# Reading substitutions in an antibody against a DUF3850 protein

A lysine sits on a loop of the target, its positive charge facing a cluster of acidic antibody side chains. It belongs to a DUF3850 domain-containing protein from Acetobacteraceae, and the binder is an antibody Fv. Every structure and outcome here is computed, with nothing measured in an assay.

Target sequence, possibly one domain of the full protein: MRATHELKVSPVYYGSLVDRTKTAEVRLNDRCYQVGDICVLRPYNKSLGFLSEGIVREITHILYHQEFEGLAPNYVMLSFGAAP

Starting antibody: VH: QVHLEESGGGLVKPGGSLRLSCVASGFTFSKSEMSWIRQAPGKGLEWLSYIDPYGNSTSNADSMKGRFTISRDNARSSLYLQVHSLRVEDTAVYYCARGTYDYEDRVLYITHWGQGTLVTVSS VL: QSALTQPPSASGTPGQRVTISCSGSSSNIRVLIVHWYQQLPGTAPKLLIYSFIDRPSGVPDRFSGSRSGTSASLAISGLRSEDEADYYCAAYIGPTRSLVFGTGTKVTVL

In silico complex, binder last:
Amino acid sequence: MRATHELKVSPVYYGSLVDRTKTAEVRLNDRCYQVGDICVLRPYNKSLGFLSEGIVREITHILYHQEFEGLAPNYVMLSFGAAP
Amino acid sequence: QVHLEESGGGLVKPGGSLRLSCVASGFTFSKSEMSWIRQAPGKGLEWLSYIDPYGNSTSNADSMKGRFTISRDNARSSLYLQVHSLRVEDTAVYYCARGTYDYEDRVLYITHWGQGTLVTVSS
Amino acid sequence: QSALTQPPSASGTPGQRVTISCSGSSSNIRVLIVHWYQQLPGTAPKLLIYSFIDRPSGVPDRFSGSRSGTSASLAISGLRSEDEADYYCAAYIGPTRSLVFGTGTKVTVL
């Protein structure tokens, strides 16, 4: 029962997500993320909308705000690996 | 009204040093990213350096390393640029600039500029 | 360490539309969010357009921004003599936490 999430990512860091020098995203846990879920990471600008079709990644780990005081309430850090 | 007032420019000989200052008003200085940008006569804009709100992190253009040091004093709402080993090609108007960080797009862009202070490096 | 490239000049007669391009290291996988600055003769630059298309309060709607492919553009419609100025695009480079300005375009009203 794996979900697919379409996620808006900053265009200025999108290239780093593509080449995997950036492998994580911090965001509000508004989607009930689970390890093994698929994320479509699409560069998004608030004025122009989605800028491309993006890339596909799998959630390999989730750090919840309860586990680390540096995360704001209801935020998580999603760690990504290659899509299956 | 956002206001940025640069000072400390003037005529200096090659090899000399200057400390440029910028006094800010009309916004919460301690919460703003600040930059120095210069413009040689008849030339384009060149970003030099920026400093985060607390002064914990700076970023510098590669061409400025070792000669220019940005700093801030939040108690005085002031931004500084220490320039050393000045060369004729450093002749420019130097602008103090206020940035805004857009957390949605994760970008920094300049929203307000001072009037600039002229630095002339000449024998 | 790529610069943003603009044409050195552009011109038009009053009432015409002038378009200025901004091109650089933007690609299919590296997208730069482009801002535009106007510098009137003898003055400091001011923010004209941010985030490709957004106008700050007080900027007339005859100034517009756009993005096409890997390039951004500024358009000035209904050209007026007071639009004679230098125009710079700019972007923030996230990985290096740096700013870059375009090479600048002098707009002349004929």

Residues are numbered sequentially along each chain, not by an antibody numbering scheme. The lysine is target Lys46, and it initially forms a salt bridge with heavy-chain Asp102 in CDR-H3. The same antibody loop reaches target Ser10 and the helical residues Val12 and Tyr13, while CDR-L2 lies against target Asn45, Ser47 and Leu48.

Each round modifies the baseline, meaning the best design so far, and is compared with it.

## Round 1: heavy-chain Val107 to Asp

Heavy-chain Val107, in CDR-H3, becomes Asp, and predicted affinity is much higher. The valine rests against target Val12, whereas the aspartate only grazes it in this model, though later models show them packing. Heavy-chain Asp102 also gains packing against target Lys46.

These small changes do not explain so large a gain. One possibility is that aspartate favors a loop shape that suits the site. Asp107 enters the baseline.

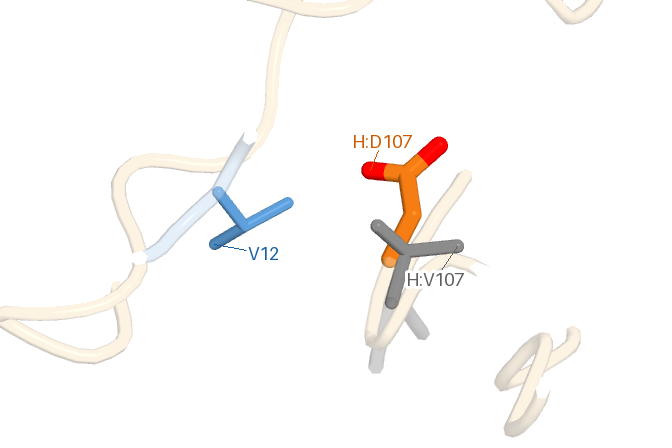
Heavy-chain Val107 to Asp beside target Val12, with the old side chain gray, the new one orange and target residues blue. Here and below, any dashes link polar atoms that lie close in one sampled model; the discussion ignores those that don't recur across predictions.

## Round 2: light-chain Asp54 to Leu and Gly94 to Trp

With light-chain Asp54 changed to Leu in CDR-L2 and Gly94 to Trp in CDR-L3, the design ranks worse. Leucine cannot keep the aspartate's hydrogen bond to target Ser47. Tryptophan spreads over target Val12, Tyr13, Ser16 and Lys22, where glycine hardly made contact.

Light-chain Ser51 gains a backbone hydrogen bond with target Ser47, but heavy-chain Asp102 loses its packing on target Lys46. Either substitution could be responsible for the decline, and neither is kept.

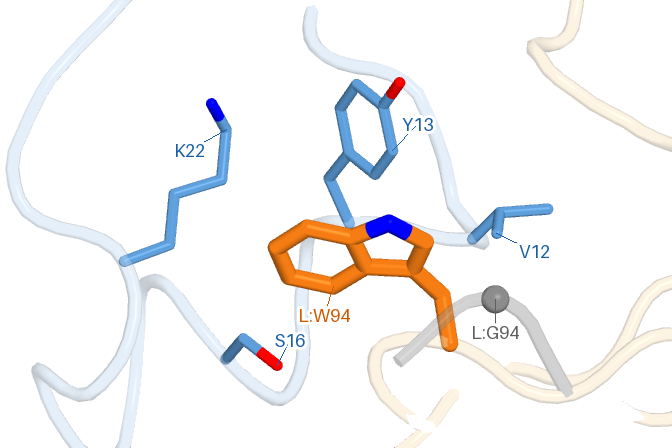
Light-chain Gly94 to Trp with target Val12, Tyr13, Ser16 and Lys22.

## Round 3: light-chain Val31 to Tyr

Computed binding goes up when light-chain Val31, in CDR-L1, becomes Tyr. Valine packs against target Pro11, while the longer tyrosine reaches target Tyr14 and Ser52. Two other contacts appear: light-chain Leu32 meets target Val12, and light-chain Phe52 meets target Leu51.

A broad ring probably spans this surface between helix and loop better than a short, branched side chain. Tyr31 is carried forward.

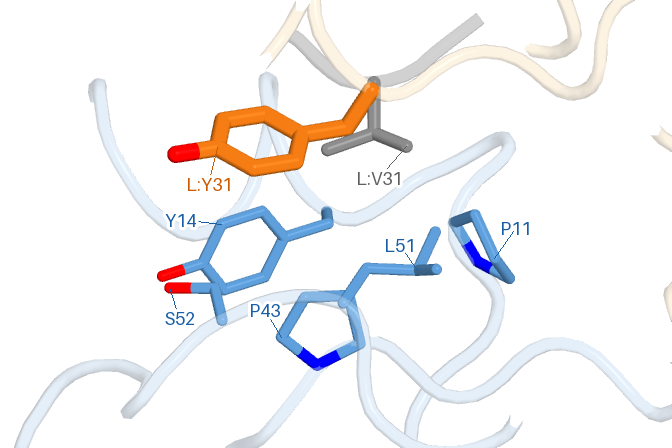
Light-chain Val31 to Tyr among target Pro11, Tyr14, Pro43, Leu51 and Ser52.

## Round 4: heavy-chain Arg106 to Glu

Changing heavy-chain Arg106 to Glu in CDR-H3 leaves predicted affinity about level. Both side chains pack against target Ser10 and Tyr13. Glutamate removes a positive charge from the vicinity of target Lys22, but it could be a poorer neighbor for target Glu25, which paired with the arginine in the starting model.

With both charges nearby, the sign at this position may matter little. The baseline keeps Arg106.

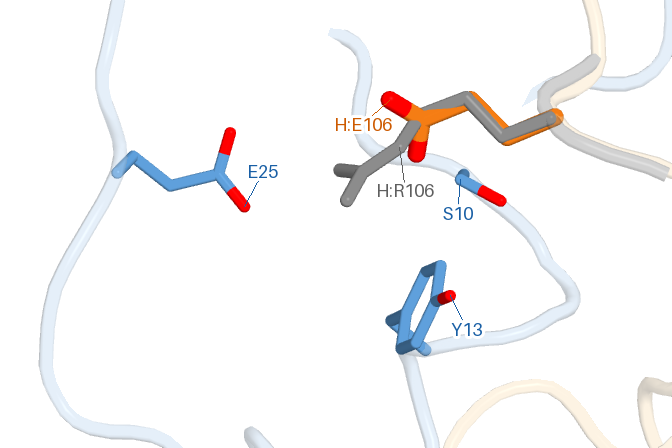
Heavy-chain Arg106 to Glu near target Ser10, Tyr13 and Glu25.

## Round 5: light-chain Ser27 to Thr and Gly94 to Met

Light-chain Ser27 to Thr in CDR-L1, together with Gly94 to Met, ranks far worse. Both original residues are at the margins of contact. Threonine now touches target Val18, and methionine lies against target Val12 and Tyr13.

Meanwhile, heavy-chain Asp107 and light-chain Tyr92 both lose their hold on target Val12. The methionine may be displacing its neighbors, although the threonine's share is unknown. Both substitutions are dropped.

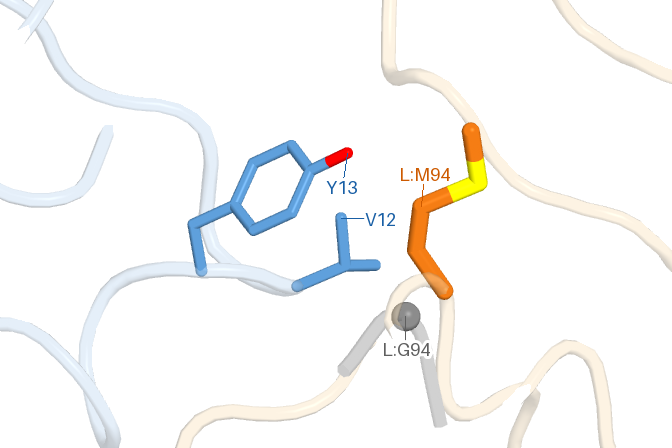
Light-chain Gly94 to Met beside target Val12 and Tyr13.

## Round 6: heavy-chain Asp107 to Ser and light-chain Phe52 to Asp

Predicted affinity is much lower with heavy-chain Asp107 changed to Ser and light-chain Phe52, in CDR-L2, changed to Asp. Serine makes no consistent contact with the target. The new aspartate hydrogen-bonds to target Asn45, but gives up the ring's packing on Asn45, Leu48 and Leu51.

The antibody settles into a different position. Light-chain Tyr31 gains contacts, while heavy-chain Asp102 and Glu104 let go of target Lys46, and heavy-chain Asp105 loses its bond to target Asn45. A charge is plausibly a poor partner for two leucines, but the substitutions cannot be judged separately. The baseline stands.

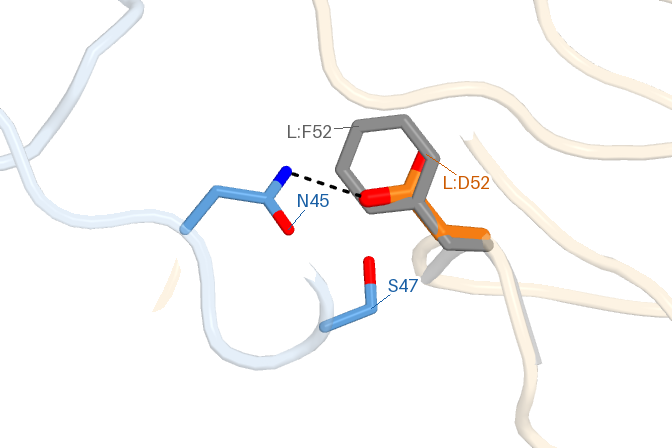
Light-chain Phe52 to Asp near target Asn45 and Ser47, with the old binder laid onto the new pose.

## Round 7: heavy-chain Asp105 to Thr and Arg106 to Leu

Heavy-chain Asp105 becomes Thr and Arg106 becomes Leu, both in CDR-H3, and computed binding falls sharply. Asp105 hydrogen-bonds to target Asn45 and the backbone of Lys46, and packs against that lysine. Threonine retains only a backbone hydrogen bond with target Ser10. Leucine keeps the arginine's contact with target Tyr13 but misses Ser10.

Heavy-chain Asp102 and Glu104 again release target Lys46, and light-chain Ser51 loses its bond to target Ser47. This suggests that the polar contacts support one another, though either substitution might disturb them. Neither is retained.

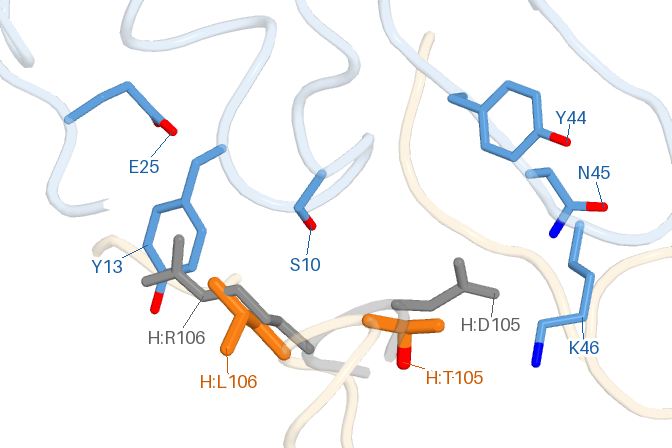
Heavy-chain Asp105 to Thr and Arg106 to Leu with target Ser10, Tyr13, Glu25, Tyr44, Asn45 and Lys46.

## Round 8: heavy-chain Asp105 to Tyr

On its own, heavy-chain Asp105 to Tyr ranks worse. Tyrosine preserves the hydrogen bonds to target Ser10 and the Lys46 backbone, and packs on target Pro11 and Asn45. However, the hydrogen bond to Asn45 disappears, as do the contacts of heavy-chain Asp102 and Glu104 with target Lys46. Heavy-chain Arg106 also slips off target Ser10.

Both replacements for Asp105 coincide with loss of the salt bridge, so this aspartate probably helps organize the acidic cluster. It stays.

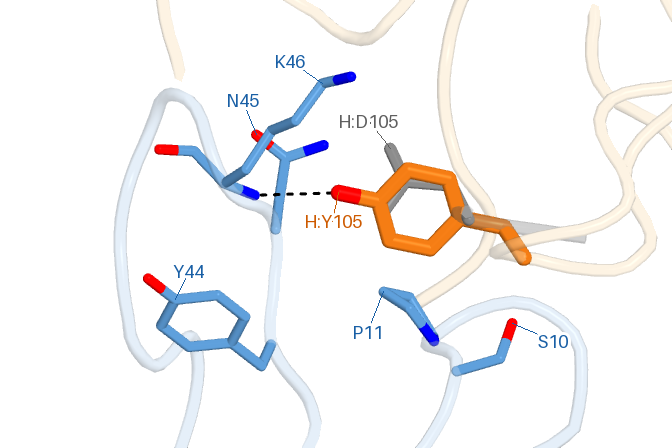
Heavy-chain Asp105 to Tyr with target Ser10, Pro11, Tyr44, Asn45 and Lys46.

## Round 9: light-chain Phe52 to Leu

Replacing light-chain Phe52 with Leu sends computed binding far down. Leucine still meets target Asn45 and Leu48 but falls short of Leu51. Elsewhere, heavy-chain Asp105 loses its contacts with target Lys46, and light-chain Leu32 parts from target Val12.

Hydrophobic character alone appears insufficient, and the ring's size and flat shape may be what seats this loop. That reading also fits the earlier aspartate variant. Phe52 remains.

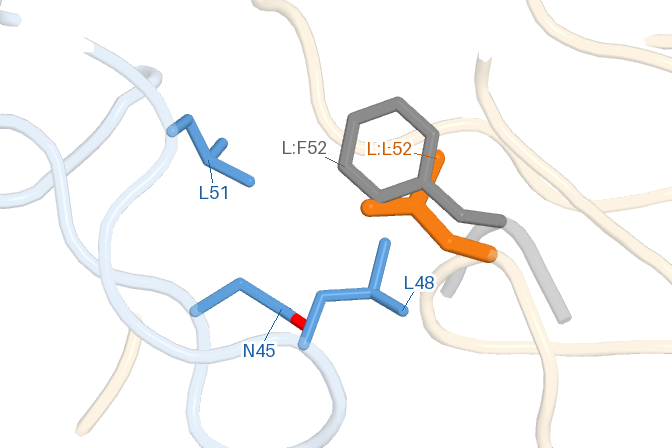
Light-chain Phe52 to Leu beside target Asn45, Leu48 and Leu51.

## Round 10: heavy-chain Arg106 to Gln and light-chain Asn28 to Lys

Predicted affinity is higher for heavy-chain Arg106 to Gln combined with light-chain Asn28 to Lys. Glutamine keeps the packing on target Ser10 and Tyr13 without placing a like charge near target Lys22. In CDR-L1, the asparagine only brushes the target helix, whereas lysine forms a salt bridge with target Asp19 and hydrogen bonds with Ser16 and Thr21. Light-chain Tyr31 also picks up target Leu51.

A long, positive side chain suits that polar patch, but the gain can be credited only to the pair. Both substitutions join the baseline.

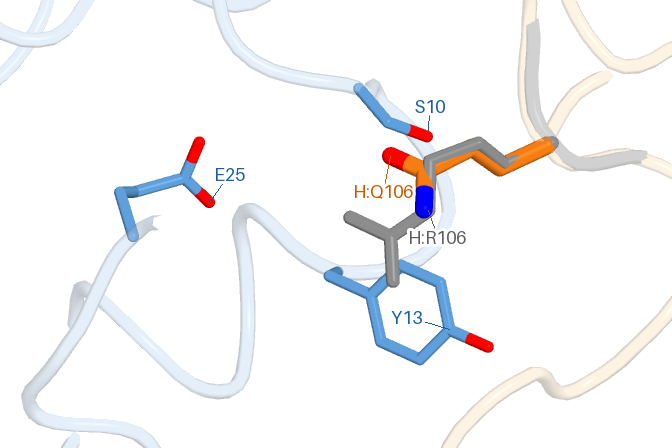
Heavy-chain Arg106 to Gln near target Ser10, Tyr13 and Glu25.

## Round 11: light-chain Tyr31 to His and Pro95 to Glu

The design ranks about the same with light-chain Tyr31 changed to His and Pro95, in CDR-L3, changed to Glu. The smaller histidine ring keeps target Tyr14 but loses Leu51 and Ser52. Glutamate trades the proline's packing on target Tyr13 for a hydrogen bond to Ser16.

The two effects may cancel, or both may be minor. The baseline is unchanged.

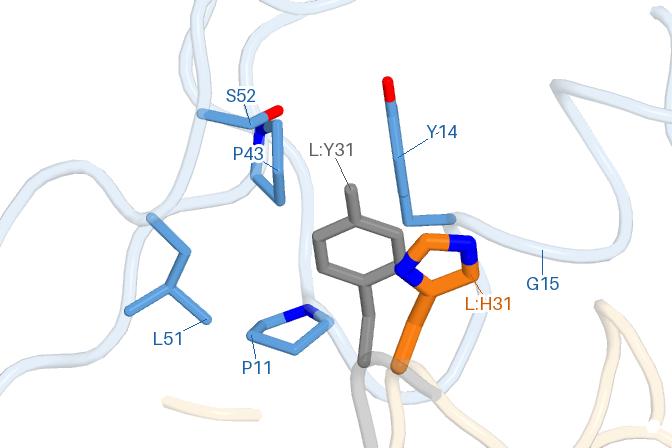
Light-chain Tyr31 to His with target Pro11, Tyr14, Gly15, Pro43, Leu51 and Ser52.

## Round 12: light-chain Gly94 to Trp

Light-chain Gly94 to Trp, this time alone, gives much lower predicted affinity. The ring adds packing on target Tyr13, Ser16 and Lys22, but light-chain Ile33 loses target Val12 and light-chain Pro95 loses target Tyr13.

Here the cost belongs to the tryptophan. Glycine's slight contact with the target evidently need not mean there is useful space to fill, and Gly94 is kept.

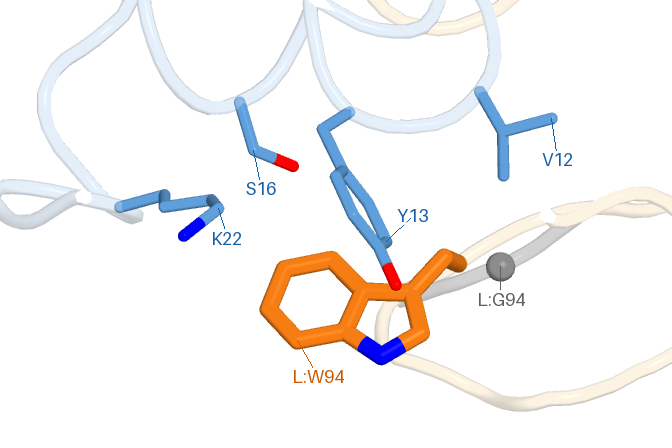
Light-chain Gly94 to Trp against target Val12, Tyr13, Ser16 and Lys22.

## Round 13: light-chain Gly94 to Pro

Proline in place of light-chain Gly94 ranks far worse. It packs against target Val12 and Tyr13, while light-chain Tyr92 and Pro95 lose their respective contacts with those same residues.

Since a compact residue fails as well as bulky ones, CDR-L3 may need glycine's backbone freedom or its lack of a side chain. The baseline holds.

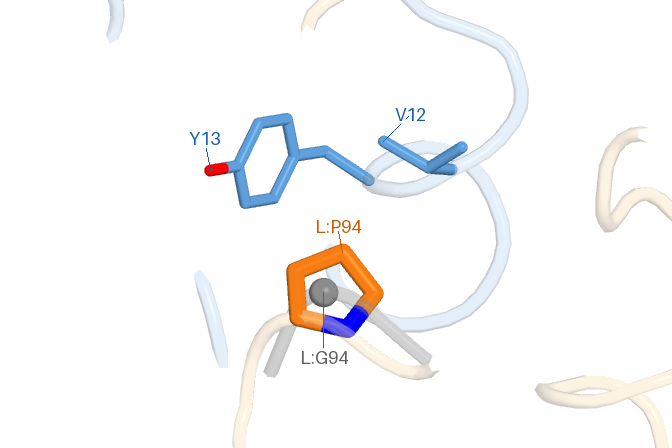
Light-chain Gly94 to Pro beside target Val12 and Tyr13.

## Round 14: heavy-chain Gln106 to Val

Computed binding goes down when heavy-chain Gln106 becomes Val. Valine keeps target Ser10 and Tyr13 and adds Val12. Its neighbors fare less well: heavy-chain Asp105 loses its backbone hydrogen bond with target Ser10, and heavy-chain Asp107 leaves target Val12. Light-chain Tyr31 also loses target Leu51.

Arg, Glu and Gln are all long and polar, whereas Leu and Val are branched and nonpolar. The first kind seems to suit this position better. Gln106 stays.

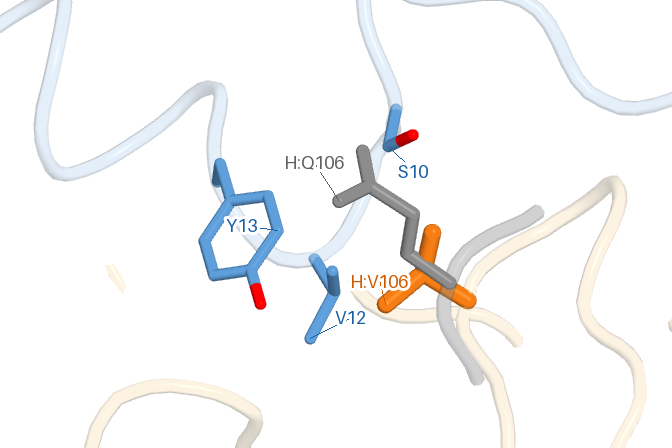
Heavy-chain Gln106 to Val with target Ser10, Val12 and Tyr13.

## Round 15: light-chain Ile53 to Tyr and Gly94 to Ala

Light-chain Ile53 to Tyr in CDR-L2, paired with Gly94 to Ala, ranks far worse. In the baseline, the isoleucine packs on target Ser47 and Leu48, and the glycine skims target Val12 and Tyr13.

The variant cannot be placed reliably on the target, so its contacts offer no explanation. The result fits the other Gly94 variants, but the tyrosine could equally be at fault. Both are discarded.

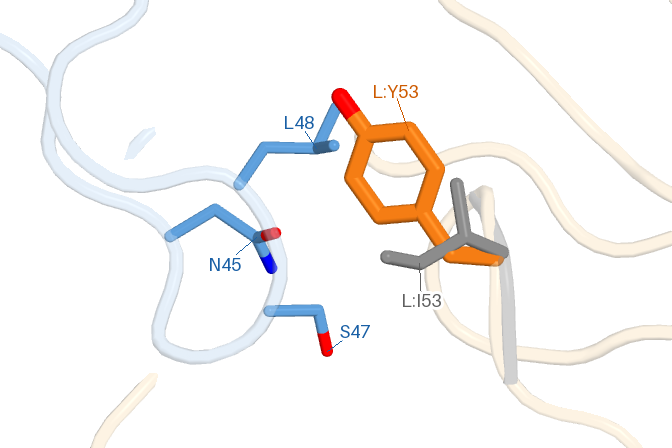
Light-chain Ile53 to Tyr near target Asn45, Ser47 and Leu48, with the variant laid onto the earlier design's pose.

## Round 16: light-chain Tyr31 to Phe

Predicted affinity is essentially unchanged by light-chain Tyr31 to Phe. Phenylalanine keeps the contacts with target Tyr14, Leu51 and Ser52 and adds Pro43.

The hydroxyl therefore seems dispensable, and the ring is the likely source of the advantage over valine. Tyr31 remains in the baseline.

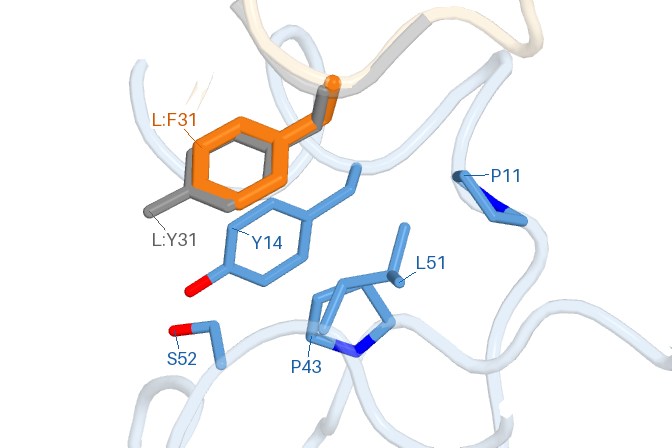
Light-chain Tyr31 to Phe among target Pro11, Tyr14, Pro43, Leu51 and Ser52.

## The resulting design

The best design is the baseline set in round 10. It carries heavy-chain Arg106 to Gln and Val107 to Asp, plus light-chain Asn28 to Lys and Val31 to Tyr. It ranks far better than the starting antibody, and its interface is predicted with confidence.

Final antibody: VH: QVHLEESGGGLVKPGGSLRLSCVASGFTFSKSEMSWIRQAPGKGLEWLSYIDPYGNSTSNADSMKGRFTISRDNARSSLYLQVHSLRVEDTAVYYCARGTYDYEDQDLYITHWGQGTLVTVSS VL: QSALTQPPSASGTPGQRVTISCSGSSSKIRYLIVHWYQQLPGTAPKLLIYSFIDRPSGVPDRFSGSRSGTSASLAISGLRSEDEADYYCAAYIGPTRSLVFGTGTKVTVL

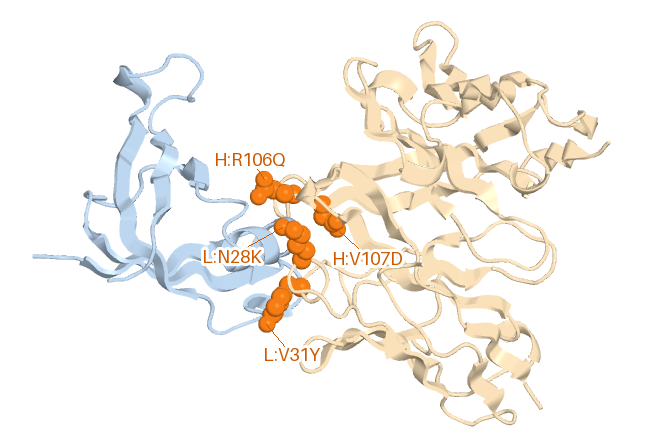
The whole final complex, with the target pale blue, the binder pale orange and side chains that differ from the start as orange spheres.

## What this target wants from a binder

The predictions favor an acidic CDR-H3 around target Lys46, with heavy-chain Asp102 forming the salt bridge, Glu104 packing alongside and Asp105 supplying hydrogen bonds. They prefer Asp to Val at heavy-chain 107, for reasons the contacts leave unclear, and a long, polar side chain at heavy-chain 106 against target Ser10 and Tyr13.

In the light chain, they favor Phe52 over target Leu48 and Leu51, and an aromatic ring at position 31 against target Tyr14. Light-chain Lys28 complements target Asp19, Ser16 and Thr21, although its benefit is seen only together with heavy-chain Gln106.

The models argue against replacing light-chain Gly94, shrinking light-chain Phe52 or disturbing heavy-chain Asp105. Above all, they disfavor new packing that costs neighboring residues their contacts with target Val12, Tyr13 or Lys46.